# Substitutions in a minibinder directed at the DNA glycosylase AlkD

The binder covered a broad, mostly helical surface of the 3-methyladenine DNA glycosylase AlkD from Thermomonosporaceae, where exposed aromatic side chains lay among many arginines and lysines. The 68-residue starting design met this surface with three strands and a long loop rich in acidic residues.

Target sequence: MDVEGEAARILAELRAQADPVRAEGEKRYLKSGLVHIGVPVPALRKVALPAVKSRPAREELVALAGTLWDVTEQGRPVHEARMAAIEVLVKRAALLEPRDVGLAERLIRDSASWVYVDQLAEKVVGALVVRHPDLAKVLDAWVADPYMWVRRTAVLALLAGVRTGDPDLDRIDRYGDALRGEREFFIRKALGWVLRELSKKDPEWVAAWVEPRVDALSGVTLREALRHLPPEAATRLKPAPRKGPRPKPAR

Starting binder sequence: MKTYTLRFYWADNGKEKTRETTVTMSEASLLKFAKKFAKENGIPVYDFDDYVTDLEDPPQVYLDVEEV

Here is the predicted structure of the unmutated complex.
């Protein structure tokens, strides 16, 4: 693969599909300070994924993703180039090895947005951890990281095991307790998301985990965890009736 | 026709925000109304569905629906 040539082709084809009205809407929606071309994700995939349609060497994949991620315009990263980097990594995640967790960490720390973090967390880091269980030790460090997006990654990486039917219940339990007091919405929502997906496969474990923690969990986390439980369990575990939503009072 | 309380919870600079409204309409109309209400009230939800792979659970918002 000519990595530089493929990156240049991808960017040229994305720019040929520019939509400035969509670009401005995307910047507002994502609160993004990046350059946006305004290409929808389905069209972006049609441009980017041909570069890895023939199975590349691992080194070519990593180099292409890094090259795309690092594209700048007017001194700023380009949103669609970052999305293209993620799309090729996700498409060929099976080629990645334990040492590539360092690339994923670099991209996550550089992301500052769920639009990049969430796919990297579940579909790159989580996929690596499922294939290489010893890598889960990296998540133990990340769940305590001072950077919220790294803590969210540690939680969302656990989705991969949940979806394959082999959930890491020990880590879900430990990370859930470690993070249950956090006020960051994206952490509350990430924990809720993992519990919701787990409840589709093991509703009894989720109900048992939530029950002693009803008063400790944030409203968002609790509501997500209860969303798909059997009606009798969901009713029993709902907060006591109150005015409005379950508060996080700053009393 | 039934009456519903819609409660929105979302992130604004990492901090949780809430808004609610009460409406009387068919259950089938609720999601379309919720998307319009969010757009009109500065709640950043569902504007670009192609970024969200699970429409049930957008990353930056949670919508709770309760029949009154």
């Amino acid at each position: 693969m000519d990595v530089e040539g493929e990156a240049a082709r991808i960017l040229a084809e994305l720019r040929a599909q520019a939509d400035p009205v969509r670009a401005e809407g995307e910047k507002r929606y994502l609160k993004s300070g990046l350059v946006h071309i305004g290409v929808p994700v389905p069209a972006l995939r049609k441009v980017a994924l041909p570069a890895v349609k023939s199975r590349p060497a691992r080194e070519e994949l990593v180099a292409l993703a890094g090259t795309l991620w690092d594209v700048t315009e007017q001194g700023r990263p380009v949103h669609e180039a970052r999305m293209a980097a993620i799309e090729v990594l996700v498409k060929r995640a099976a080629l990645l090895e334990p040492r590539d967790v360092g690339l994923a960490e670099r991209l996550i720390r550089d992301s500052a947005s769920w639009v990049y973090v969430d796919q990297l967390a579940e579909k790159v880091v989580g996929a690596l951890v499922v294939r290489h269980p010893d890598l889960a030790k990296v998540l133990d460090a990340w769940v305590a990281d001072p950077y919220m997006w790294v803590r969210r990654t540690a939680v969302l990486a656990l989705l991969a095991g949940v979806r394959t039917g082999d959930p890491d219940l020990d880590r879900i339990d430990r990370y859930g307790d470690a993070l249950r007091g956090e006020r960051e919405f994206f952490i509350r929502k990430a924990l809720g998301w993992v519990l919701r997906e787990l409840s589709k496969k093991d509703p009894e474990w989720v109900a048992a985990w939530v029950e002693p923690r009803v008063d400790a969990l944030s409203g968002v986390t609790l509501r997500e965890a209860l969303r798909h439980l059997p009606p009798e369990a969901a009713t029993r575990l709902k907060p006591a009736p109150r005015k409005g939503p379950r508060p996080k009072p700053a009393r | 026709m039934k009456t519903y309380t819609l409660r929105f919870y979302w992130a604004d600079n990492g901090k949780e925000k809430t808004r609610e409204t009460t409406v009387t309409m068919s259950e089938a109309s609720l999601l379309k109304f919720a998307k319009k209400f969010a757009k009109e009230n500065g709640i950043p939800v569902y504007d670009f569905d192609d970024y969200v792979t699970d429409l049930e659970d957008p990353p930056q918002v949670y919508l709770d629906v309760e029949e009154v």

All structures were modelled, and every verdict on binding was a prediction drawn from the computed interface, not a measurement. Each mutant was made from, and compared with, the working design, meaning the best sequence up to that point.

1. T18F was predicted to be beneficial. On the binder's second strand, Thr18 had rested against target Pro245, whereas Phe18 lay against target Arg242, whose long side chain plausibly suited an aromatic ring. Binder Arg7 also reached target Pro241 and binder Asp54 hydrogen-bonded to target Trp193, although binder Tyr51 left target Tyr29. This mutant became the working design.

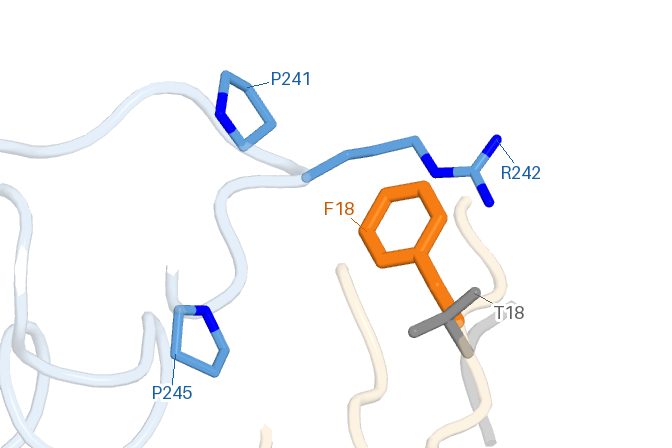
T18F near target Pro241, Arg242 and Pro245, with the old side chain gray, the new one orange and target residues blue. Here and below, any dashes link polar atoms that lie close in one sampled model; the text counts only contacts that most of the models share.

2. K35I with Y46S gave a poorer predicted binder. Position 35, in the binder's helix, had no lasting target contact as either residue. In the loop, Ser46 touched target Tyr29, where Tyr46 had lacked a steady partner. Losses nearby may have outweighed that gain: binder Tyr51 parted from target Val41 and Met83, and binder Thr53 from target Gln119.

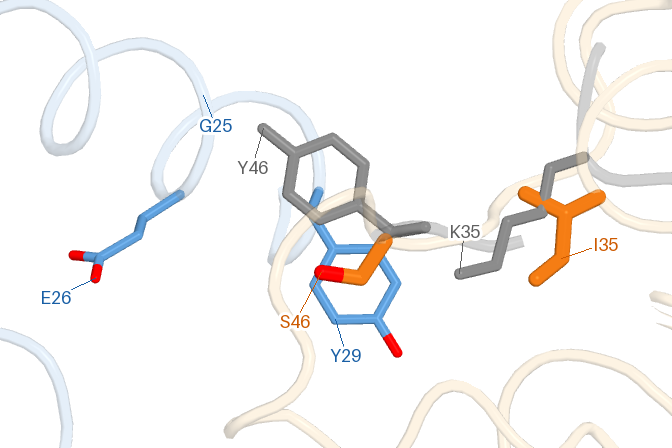
Y46S and K35I, shown with target Gly25, Glu26 and Tyr29.

3. Y46S alone came out far behind in the prediction. The mutant could not be placed reliably on the target. Since binder Tyr46 had made no persistent contact there, the contacts did not explain the loss; an effect on the loop's shape was one possibility.

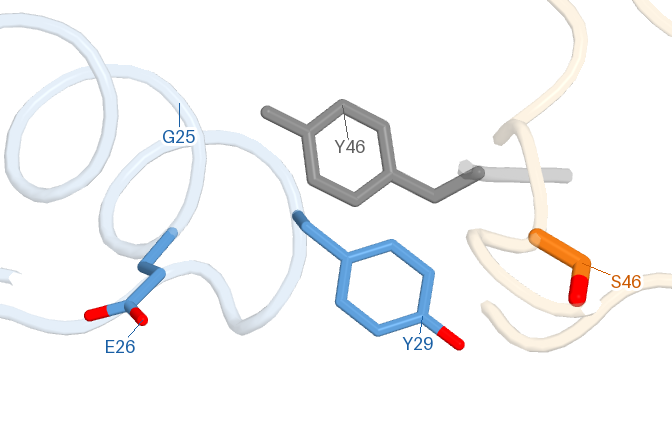
Y46S overlaid on the working design's pose, beside target Gly25, Glu26 and Tyr29.

4. With F18N and P44V, predicted binding was much weaker, and no dependable complex emerged. Asparagine removed the binder ring that had lain against target Arg242. Binder Pro44 had no steady partner on the target but may have stiffened the loop, so either substitution could have been responsible.

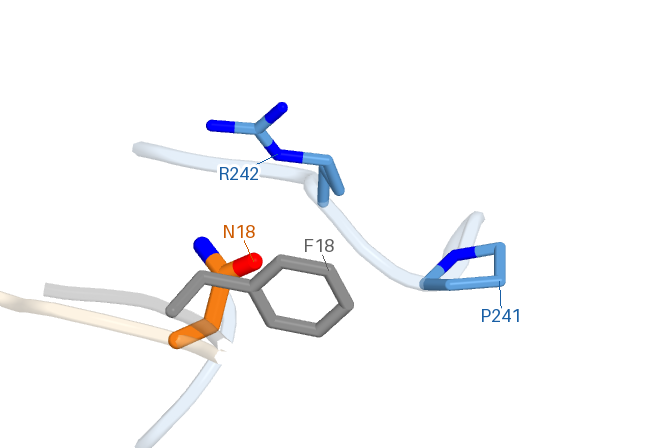
F18N overlaid on the working design's pose, near target Pro241 and Arg242.

5. The pair Q60V and Y62K was predicted to be strongly deleterious, leaving the binder's placement uncertain. In the loop, binder Gln60 had hydrogen-bonded to target Trp114 and the backbone of target Tyr29, which a valine side chain cannot do. On the third strand, binder Tyr62 had lain across target Arg223, Glu224 and Arg227, where lysine would bring positive charge close to two arginines. The two effects could not be separated.

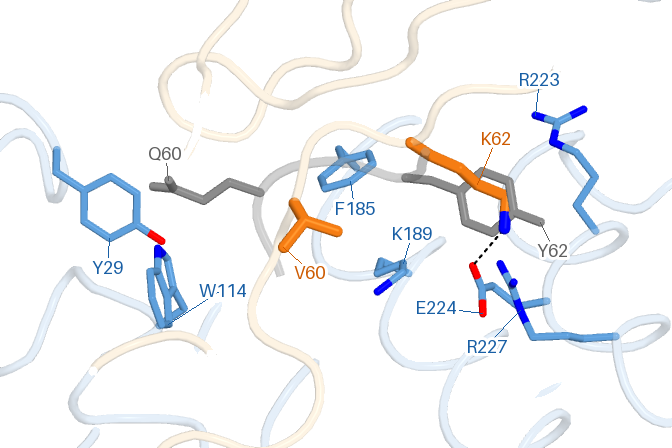
Q60V and Y62K among target Tyr29, Trp114, Arg223, Glu224 and Arg227.

6. Y46S combined with L63I came out far ahead in the prediction. Neither original binder residue had engaged the target steadily, but Ser46 now met target Tyr29, and the backbone of Ile63, on the third strand, hydrogen-bonded to target Arg227. Binder Glu16 gained a salt bridge to target Arg242, binder Tyr62 reached target Val220, and binder Tyr51 regained target Tyr29 while giving up target Glu26 and Val41. Because Y46S alone had fared so poorly, L63I evidently made the difference, perhaps because a β-branched side chain settled the strand. Whether it needed Ser46 was not tested. Both substitutions joined T18F in the working design.

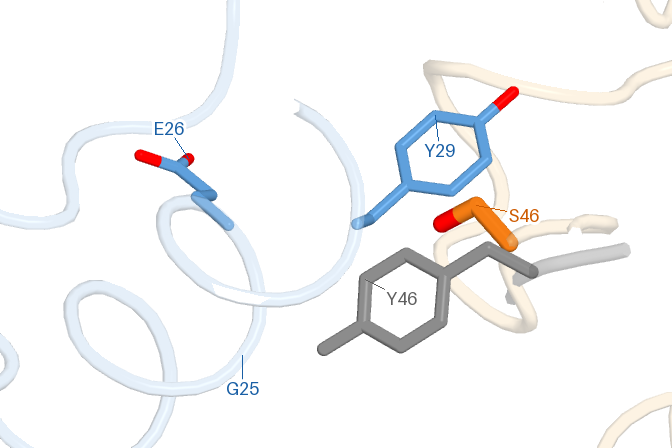
Y46S beside target Gly25, Glu26 and Tyr29.

7. P59Y produced a much poorer predicted binder. Both proline and tyrosine at this loop position touched target Trp114, but neighbouring binder Gln60 lost its hydrogen bond to that residue. The salt bridge from binder Glu16 to target Arg242 also disappeared. Proline's constrained backbone may have held the loop in register.

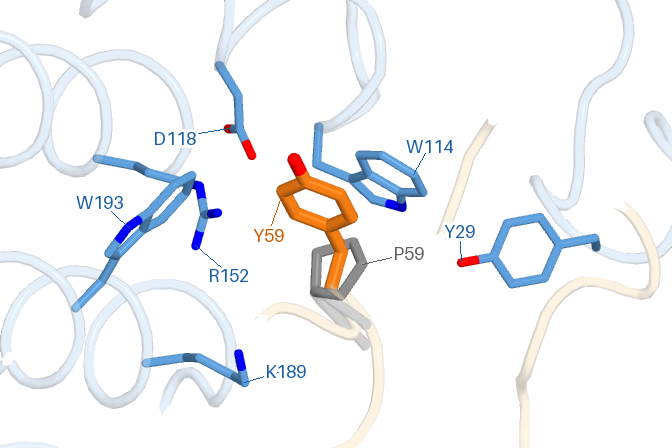
P59Y with target Tyr29, Trp114, Lys189 and Trp193.

8. P44I together with Y51F weakened predicted binding greatly, and the mutant had no well-defined position on the target. Binder Pro44 had only grazed target Tyr29, while binder Tyr51 had sat against target Tyr29 and Leu30. The cause could have been lost proline rigidity, the missing tyrosine hydroxyl, or both.

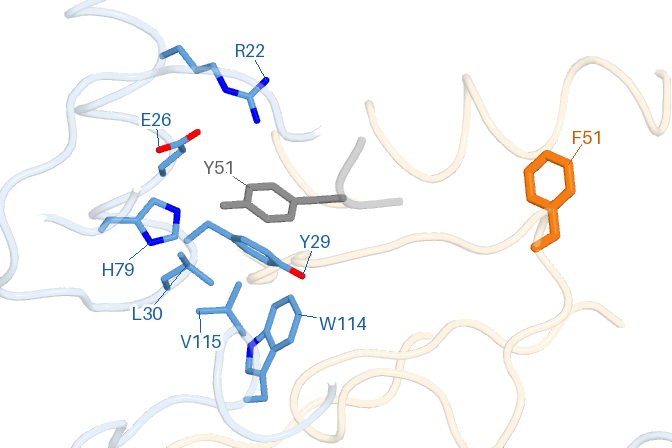
Y51F overlaid on the working design's pose, among target Glu26, Tyr29, Leu30 and His79.

9. Q60D was predicted to be highly deleterious. Binder Gln60 had fitted among target Tyr29, Trp114 and Phe186 and hydrogen-bonded to the tryptophan, whereas Asp60 kept only the phenylalanine contact. The shorter, charged side chain probably suited this aromatic patch less well than a neutral amide. Farther away, binder Tyr9 lost its hydrogen bond to target Arg223.

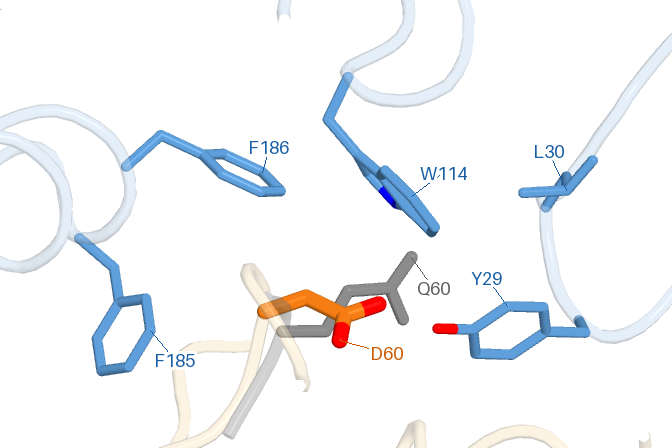
Q60D among target Tyr29, Trp114, Phe185 and Phe186.

10. The mutant carrying Y9W and Y51M came out behind in the prediction. On the first strand, binder Trp9 touched target Val220 and Arg223 but lacked the hydrogen bond that Tyr9 had made to the arginine. Binder Met51 kept the tyrosine's contacts with target Tyr29 and Leu30 and added target Glu26. The whole binder shifted, and its Asp50 lost a hydrogen bond to the backbone of target Val41. Neither substitution could be singled out.

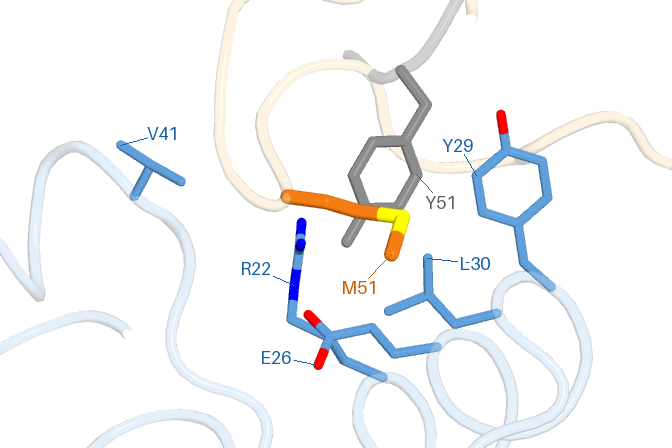
Y51M near target Glu26, Tyr29 and Leu30, with the previous binder overlaid on the mutant's pose.

11. Predicted binding was far weaker with E56Y, for which no trustworthy arrangement was obtained. From the loop, binder Glu56 had formed a salt bridge with target Arg196, hydrogen-bonded to target His228 and leaned on target Arg227. A bulky, neutral ring presumably could not stand in for a carboxylate at so basic a site.

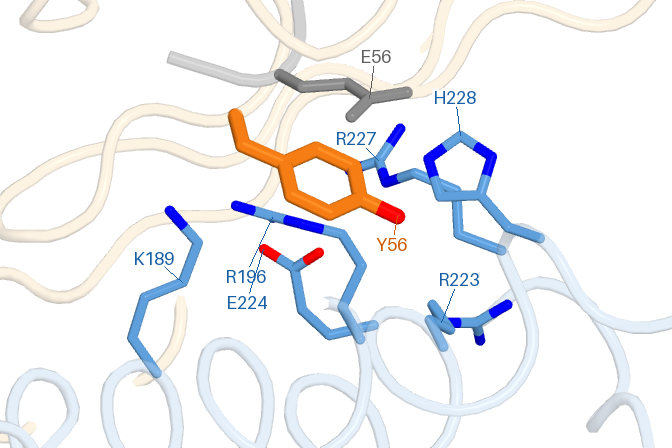
E56Y overlaid on the working design's pose, among target Arg196, Arg227 and His228.

12. Y9W paired with D64E was a poorer predicted binder. Binder Trp9 again gained target Val220 and lacked the hydrogen bond to target Arg223. On the third strand, the longer acid at binder position 64 switched its salt bridge from target Lys238 to target Arg223. Binder Tyr62 lost target Val220, possibly through competition with the tryptophan. New backbone hydrogen bonds to target Lys31 and Phe185 apparently did not compensate.

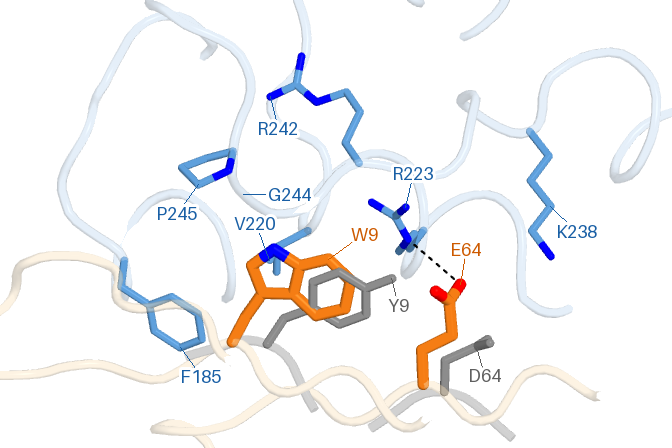
Y9W and D64E with target Val220, Arg223 and Lys238.

13. E20G with F48I fell far behind in the prediction, and its binding mode was unresolved. In the loop, binder Phe48 had covered target Arg22, Gly25 and Glu26, a helical surface where glycine likely left room for a flat ring. Binder Glu20 had no regular target contact, but glycine there could have loosened the second strand, so the cause remained ambiguous.

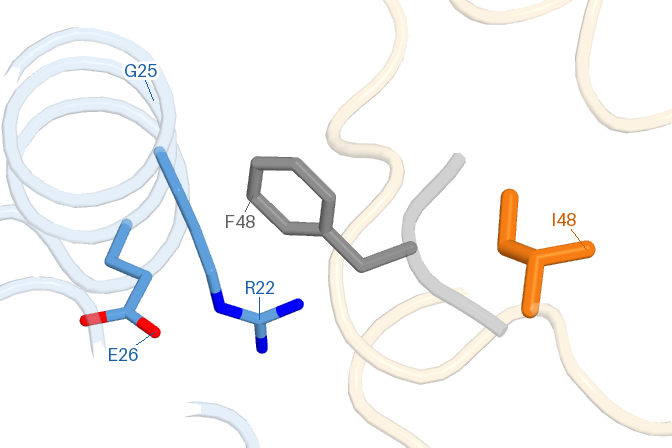
F48I overlaid on the working design's pose, against target Arg22, Gly25 and Glu26.

14. E20P and S46T together were predicted to be severely deleterious, with no convincing fit to the target. Proline lacks a backbone NH and may have disrupted the binder's second strand. Threonine added a methyl group where binder Ser46 had met target Tyr29, and could also have contributed.

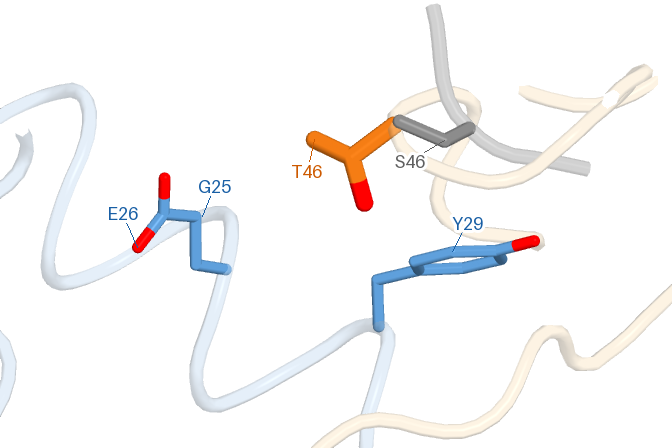
S46T overlaid on the working design's pose, beside target Gly25, Glu26 and Tyr29.

15. Y62W made a far poorer predicted binder, one that could not be positioned with confidence. Binder Tyr62 had nestled against target Val220, Arg223, Glu224 and Arg227. Aromatic character alone seemed insufficient, and the larger indole may not have fitted along this helix.

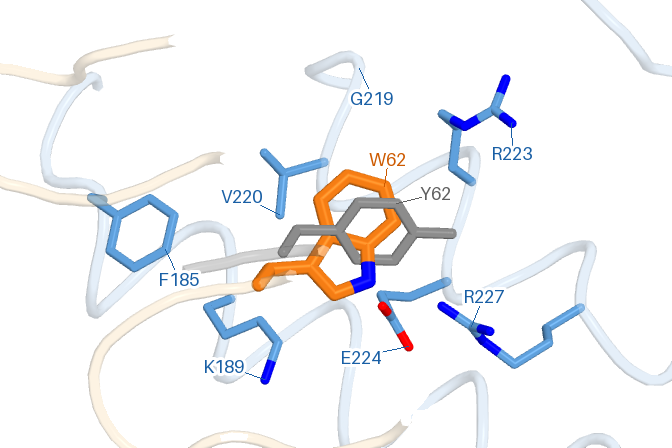
Y62W with target Val220, Arg223, Glu224 and Arg227.

16. For F18E with V61W, predicted binding was much weaker and the modelled complex was unreliable. Binder Phe18 had rested on target Arg242 and Lys243, where glutamate offered complementary charge but less nonpolar surface. Binder Val61 had hydrogen-bonded through its backbone to target Lys189, a geometry that tryptophan's bulk might have disturbed. Neither substitution was examined alone.

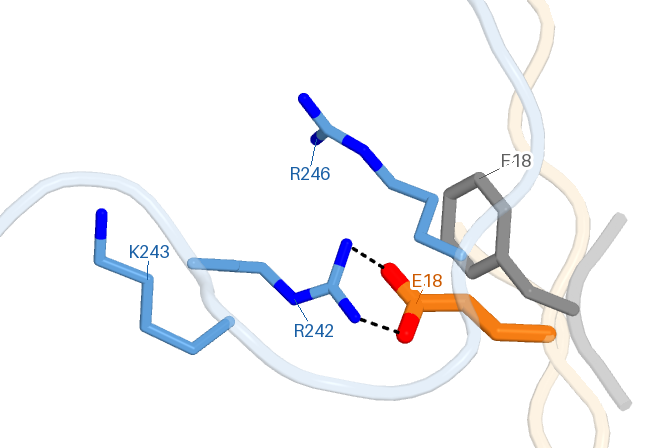
F18E near target Arg242, Lys243 and Arg246.

The best design overall was mutant 6, which carried T18F, Y46S and L63I. It was a far better predicted binder than the starting design, and its interface was modelled with confidence.

Final binder sequence: MKTYTLRFYWADNGKEKFRETTVTMSEASLLKFAKKFAKENGIPVSDFDDYVTDLEDPPQVYIDVEEV

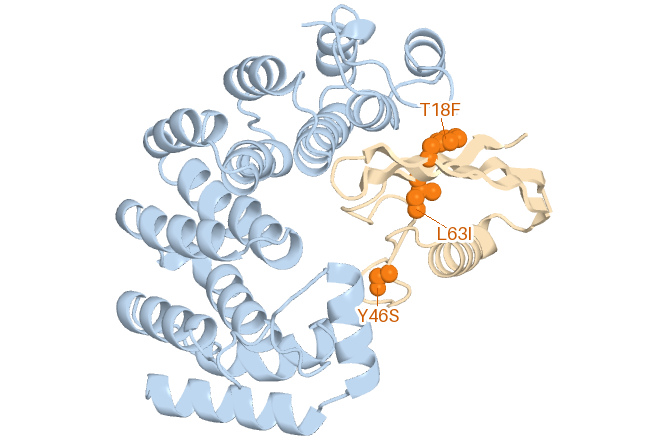
The final complex, with the target pale blue, the binder pale orange and the side chains changed by T18F, Y46S and L63I as orange spheres.

The predictions favored a binder that met this target's basic residues with both acids and suitably sized rings. Single substitutions gave the clearest support to five binder positions: a phenyl ring at 18 against target Arg242, a carboxylate at 56 by target Arg196, a rigid proline at 59 and a neutral amide at 60 against target Trp114, and tyrosine at 62 between target Arg223 and Arg227. Binder Ile63 was strongly favored alongside Ser46. Paired substitutions suggested, less firmly, keeping binder Tyr9, Phe48 and Tyr51.

The predictions disfavored an aromatic in place of binder Glu56 or Pro59, a short acid at 60, a larger ring at 62, and Ser46 without Ile63. Pairs that replaced binder Pro44, or put glycine or proline at 20, also fared badly, a reason for caution with backbone-altering substitutions even where there was little target contact.